Changing a minibinder against a Marinobacter lipoprotein component

The target was the ABC-type transport auxiliary lipoprotein component domain-containing protein from Marinobacter.

Target sequence, possibly a single domain: MDLGTDGAPTVLPQTHNASLRVETPLASAPFDGSRILIKPTPYEFQAIREARWRDTAPIMIRDHVISHVRTSQAFRNAIVDTSPANAELTLVSELTAFHVMHQNSKLHVIIRLHTELVQNNQRESICVHNWNIMEPVADSQQESIVQGFSKAANRLGNDLTGWMAECVEQSHKAAQN

Starting binder sequence: SRVRALLDFLRRQEPSPDEVWEAWLALERLEREYLEYSEEEKEELEEAYDVLFALAEEQNEEERRRR

This is the structural model for those sequences.
């Protein structure tokens, strides 16, 4: 199973002359694996039987974000955290939820991601944001669940990319004043 | 309990999106730290998730409409 490309990434009007390093989100069990998780009650997680993501959730998020950033044209380039190249900016994150939740007779895909944009030369965070993406899912069919994750990830990728661009713009304005 | 304290916090104020975020993390950490749940604790957890879900759902819909 894969997050897919449900929905087109947004192209942004300005390209900042900075390279961006996208690090793999820090994650702990159960969100550091490749199982498709459902939270059917407040007390437990369950894995969908006989279905798995192609990669671990953190890796899929990293690669999805990089794809969105590159397509958006918001930055000069984007590199993975395993690249030996230097970058002016680093996106650091922690994945704290990546599952389906059943609550109030509703199904939602839940993605919670804490993000910090770091200016590497200064070794300082210039912006911090918490993402709590909730995407409705039509039913408990595997296809509906996977599509829900794809939609949630697309919304996250677009919103995160726009947030980083806005962050850099605000950082430049503060420096000029 | 810590769950009850969290519920009291959520009920006293209209929490911001960041406060709801922290409440989710706090609740899930409490859930993972407990080895057994009394019936009272189970009821408190269910109530906390209902409250948080409703708050987060409303905040998420508001954000979606802005974009």
């Amino acid at each position: 199973m894969d997050l897919g490309t449900d929905g087109a990434p947004t192209v942004l009007p300005q390209t900042h002359n900075a390279s961006l390093r996208v690090e793999t989100p820090l994650a702990s069990a159960p969100f550091d694996g490749s199982r498709i998780l459902i939270k059917p009650t407040p007390y437990e997680f369950q894995a969908i039987r006989e279905a798995r993501w192609r990669d671990t959730a953190p890796i899929m998020i990293r690669d999805h974000v990089i794809s969105h950033v590159r397509t958006s044209q918001a930055f000069r380039n984007a590199i993975v955290d395993t690249s030996p190249a230097n970058a002016e900016l680093t996106l650091v994150s922690e994945l704290t939820a990546f599952h389906v939740m059943h609550q109030n007779s509703k199904l939602h895909v839940i993605i919670r991601l804490h993000t910090e944009l770091v200016q590497n030369n200064q070794r300082e965070s210039i912006c911090v944001h918490n993402w709590n993406i909730m995407e409705p899912v039509a039913d408990s069919q595997q296809e509906s669940i996977v599509q829900g994750f794809s939609k949630a990830a697309n919304r996250l990728g677009n919103d995160l990319t726009g947030w980083m661009a806005e962050c850099v713009e605000q950082s430049h304005k503060a420096a000029q004043n | 309990s810590r769950v009850r304290a969290l519920l009291d916090f959520l009920r006293r104020q209209e929490p911001s999106p960041d406060e709801v975020w922290e409440a989710w993390l706090a609740l899930e950490r409490l859930e993972r730290e407990y080895l057994e749940y009394s019936e009272e604790e189970k009821e408190e957890l269910e109530e906390a998730y209902d409250v948080l879900f409703a708050l987060a759902e409303e905040q998420n819909e508001e954000e979606r409409r802005r974009r």

All structures and binding outcomes here were predicted by computation rather than measured.

The first trial combined E31R and Y49F, and predicted affinity stayed about level with the starting design, which remained the running best. In the binder's second helix, Glu31 had formed a salt bridge with target Lys39 and rested against Tyr43. Arginine put a positive charge beside that lysine but lay across the target's Pro42, Tyr43 and Phe45, so broader packing may have offset repulsion. In the third helix, binder Phe49 kept the tyrosine's contacts with target Lys39, Pro42 and Met101.

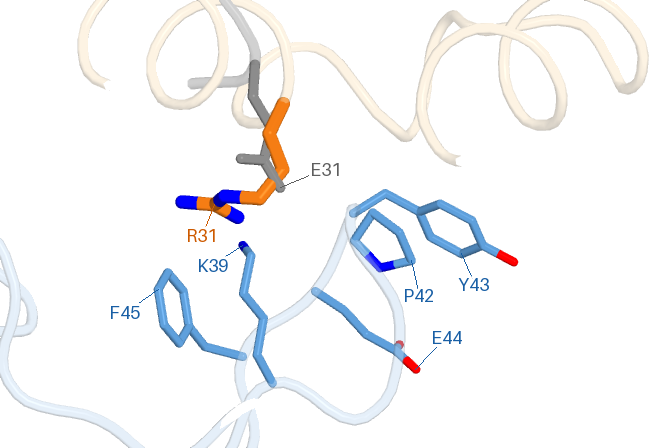
E31R is shown with the old side chain in gray, the new one in orange, and target residues including Lys39, Pro42 and Tyr43 in blue. Only one of the repeated predictions is pictured each time, with dashes for its possible hydrogen bonds; the text follows the consensus of the predictions, so the two can differ.

The model said that W24D greatly weakened the interface. Trp24, in the binder's second helix, had lain against target Met101 and Arg112, and with aspartate the binder could not be placed reliably. A small acid probably could not replace a broad ring, even near an arginine.

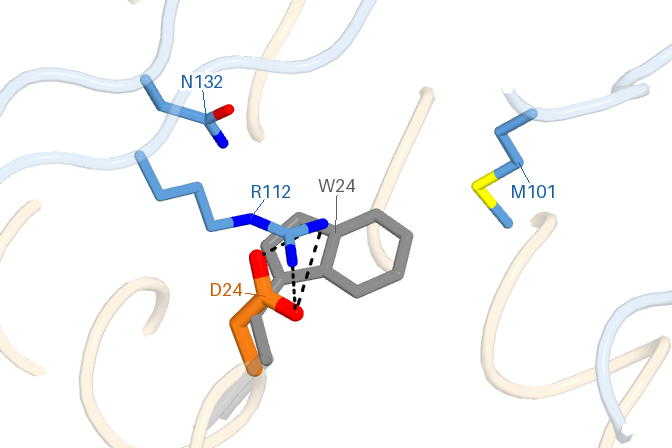
W24D is shown beside target Met101, Arg112 and Asn132.

W21S with Y49F was a probable impairment to predicted binding. Trp21, also in the binder's second helix, had covered a patch of target strands formed by Arg112, Leu113, His114, Asn130 and Trp131. The variant gave no trustworthy complex. Losing that cover seemed the likelier cause, although the changes were not separated.

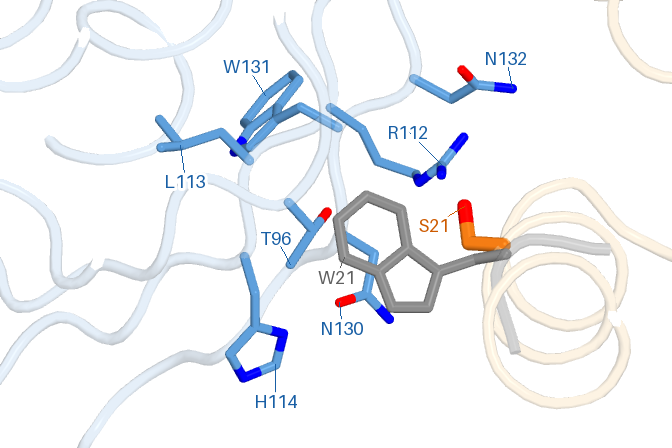
W21S is shown with target Arg112, His114, Trp131 and their neighbors.

The binder with W21E and D50N was predicted to underperform the running best. Glutamate replaced the ring over the strand patch, while asparagine replaced a third-helix aspartate that had hydrogen-bonded to target Gln103. The new binding arrangement was uncertain, and neither change could be blamed alone.

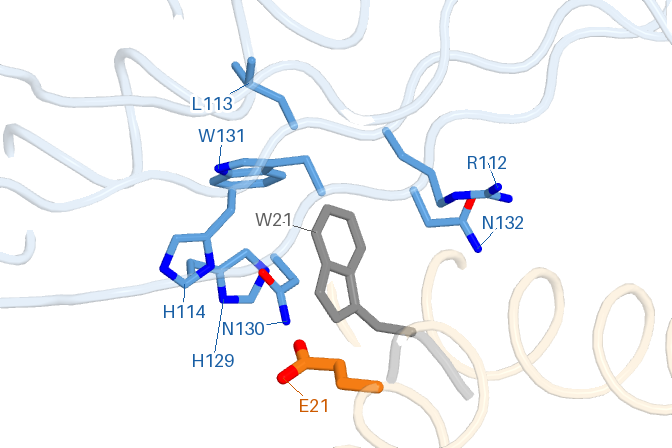
W21E is shown near target residues including Arg112, His114 and Asn130.

When W21Q was assessed, the binder fell far below the running best in the predictions. No dependable arrangement emerged to replace the tryptophan's contacts. This single change isolated binder position 21 and suggested that a flexible polar amide was a poor substitute for a flat ring against target Arg112 and His114.

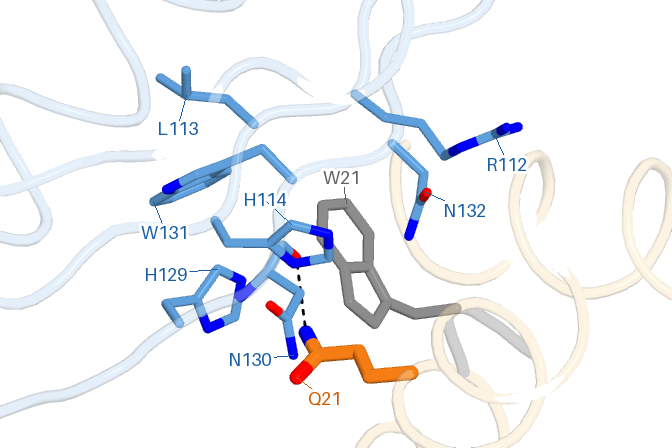
W21Q is shown with target Arg112, His114, Trp131 and nearby residues.

For the W21K and E57F variant, computed affinity fell sharply. The binder gave up both the ring at position 21 and the salt bridge from its third-helix Glu57 to target Lys106. Either loss could have mattered, and the modelled complex was too uncertain to say more.

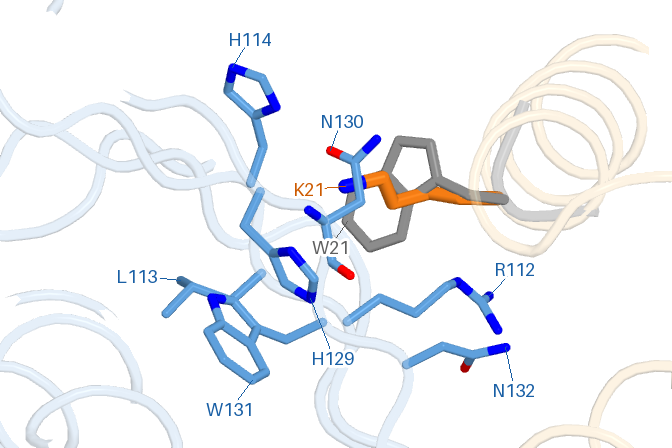
W21K is shown overlaid on the earlier design's pose, near target Arg112, His114 and Trp131.

According to the model, W21F with Y34F strengthened the interface. Binder Phe21 touched the same strand residues as the tryptophan, suggesting that a smaller aromatic ring sufficed. Position 34, farther along the second helix, made no consistent target contact before or after. Elsewhere, binder Asn60 gained contact with target Ile133, and binder Arg64 with target Arg155. The contacts did not reveal which change brought the gain, and both entered the running best.

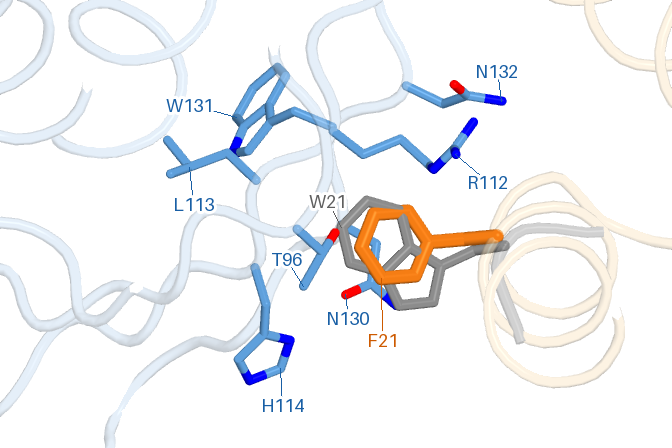
W21F is shown against target Arg112, Leu113, His114, Asn130 and Trp131.

Y49H with A56H was a probable improvement in modelled binding. In the binder's third helix, Ala56 had only grazed target Asn132 and Met134. Histidine reached both and hydrogen-bonded to the backbone and side chain of Asn132. Binder His49 still met target Pro42 and Met101 but lost Lys39. Meanwhile, binder Phe34 settled against target Tyr43, and binder Glu57 traded its salt bridge to target Lys106 for contact with Met134. Filling the space at position 56 was a plausible explanation, but the credit belonged to the pair, and both were carried forward.

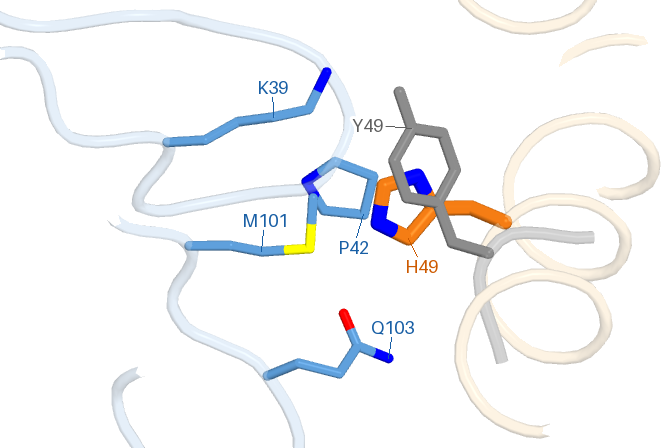
Y49H is shown among target Lys39, Pro42, Met101 and Gln103.

The binder with H56E was expected to bind less well than the running best. Glutamate still touched target Asn132 and Met134 and added a salt bridge to Arg112, but the hydrogen bonds to Asn132 disappeared. So did the bond from binder Asn60 to the backbone of target Met134. The new charge pair apparently did not repay those losses, and histidine stayed.

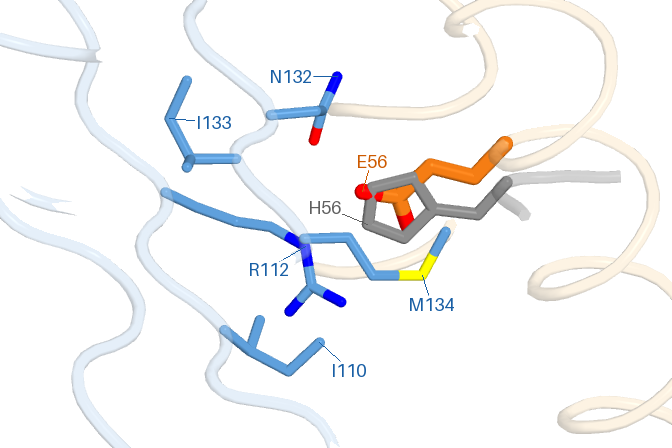
H56E is shown with target Arg112, Asn132, Met134 and their neighbors.

On assessment of D18Q, predicted binding was far poorer than for the running best. Asp18, in the binder's second helix, had hydrogen-bonded to target Asn130, whereas the glutamine variant had no convincing placement. Glutamine can also form hydrogen bonds, so aspartate's shorter reach or its charge may have mattered.

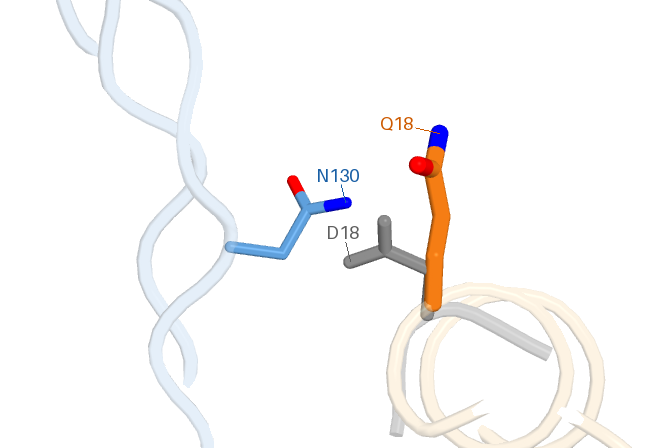
D18Q is shown beside target Asn130.

For the F21I variant, predicted affinity dropped steeply. Binder Phe21 had covered the strand patch, by now including target Asn132, and isoleucine left the complex unresolved. Together with the earlier substitutions, this suggested that the site called for an aromatic face, with hydrophobic character alone being insufficient.

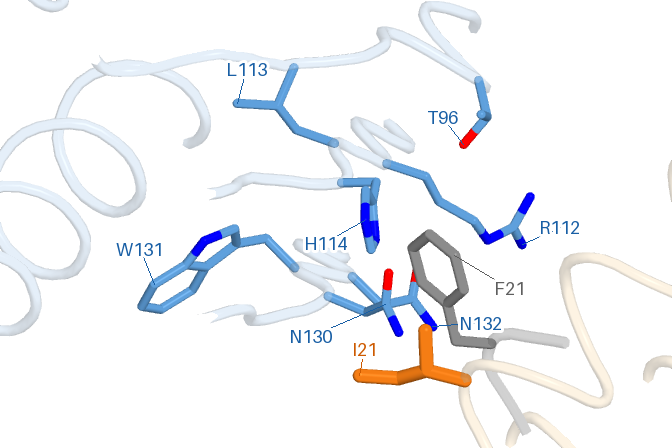
F21I is shown near target Arg112, His114, Trp131 and Asn132.

The model said that E46V left the interface about as strong as before. In the binder's third helix, glutamate and valine each leaned on target Tyr43, suggesting that the charge contributed little. Binder Arg67 lost its packing against target Asp159, and the change was not kept.

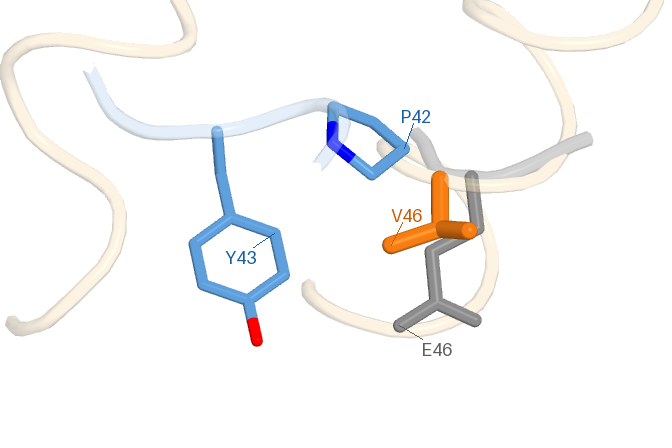
E46V is shown beside target Pro42 and Tyr43.

E31M came out as a probable improvement in computed binding. Binder position 31 surrendered its salt bridge with target Lys39, and methionine nestled against Pro42 and Tyr43 in the target's loop. A flexible nonpolar chain plausibly suited those rings, offering packing like the earlier arginine's without a positive charge near the lysine. Met31 joined the running best.

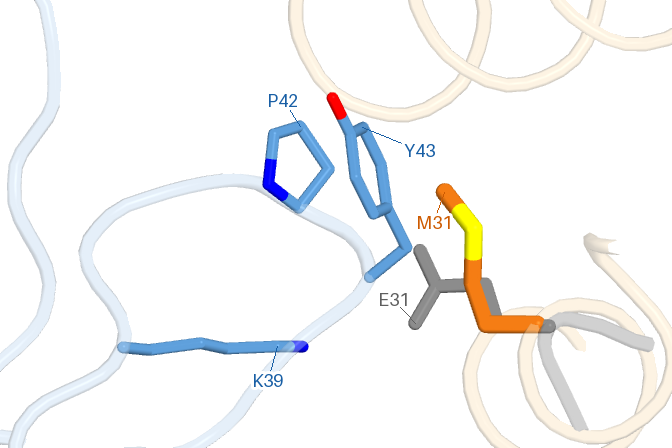
E31M is shown with target Lys39, Pro42 and Tyr43.

The binder with F53Q was predicted to trail the running best by a wide margin. Phe53, in its third helix, had sat among target Met101, Gln103, His108 and Met134. With glutamine, the model found no reliable fit, perhaps because a polar amide could not replace the ring's packing against the methionines.

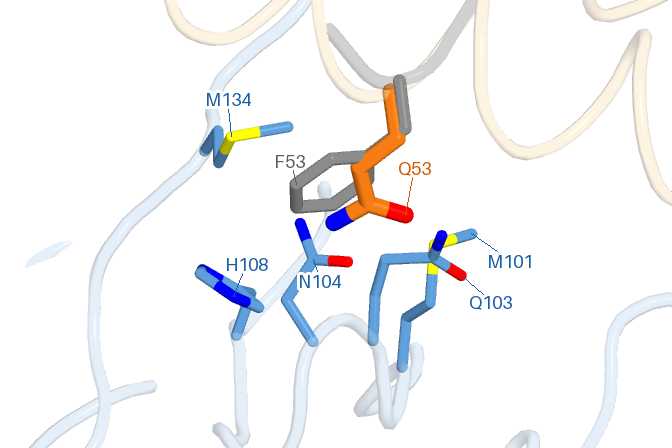
F53Q is shown overlaid on the earlier design's pose, among target Met101, Gln103, His108 and Met134.

E46V was assessed again, now alongside Met31, and in the predictions the binder performed like the running best. Binder Glu46 only brushed target Tyr43 by this stage, and valine made no lasting contact, consistent with a position at the edge of the interface. Glutamate was retained.

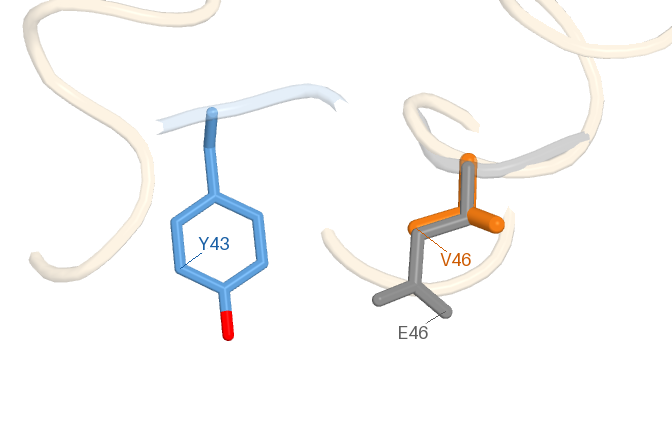
E46V is shown near target Tyr43.

The best design overall carried W21F, E31M, Y34F, Y49H and A56H. It was predicted to bind far better than the starting design, and its interface was modelled with confidence.

Final binder sequence: SRVRALLDFLRRQEPSPDEVFEAWLALERLMREFLEYSEEEKEELEEAHDVLFALHEEQNEEERRRR

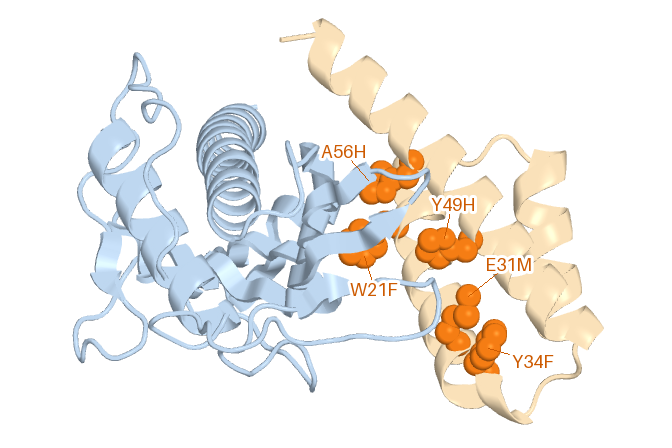
The whole final complex is shown with the target in pale blue, the binder in pale orange, and side chains that differ from the start as orange spheres.

Taken together, the predictions favored a binder that laid aromatic rings on the target's strands: Phe21 over the patch around target Arg112 and His114, Trp24 against target Met101 and Arg112, and Phe53 against target Met101 and Met134. Around these, they favored binder Asp18 and His56 for hydrogen bonds to target Asn130 and Asn132, respectively, and nonpolar Met31 against the target's loop at Pro42 and Tyr43. Binder Phe34 and His49 also touched that loop, though neither was tested alone, while position 46 accepted either glutamate or valine.

The changes to avoid, by these predictions, were nonaromatic replacements at binder positions 21, 24 and 53, glutamine at 18, and glutamate at 56. A salt bridge alone was a poor guide, since the favored residues at both 31 and 56 did without one.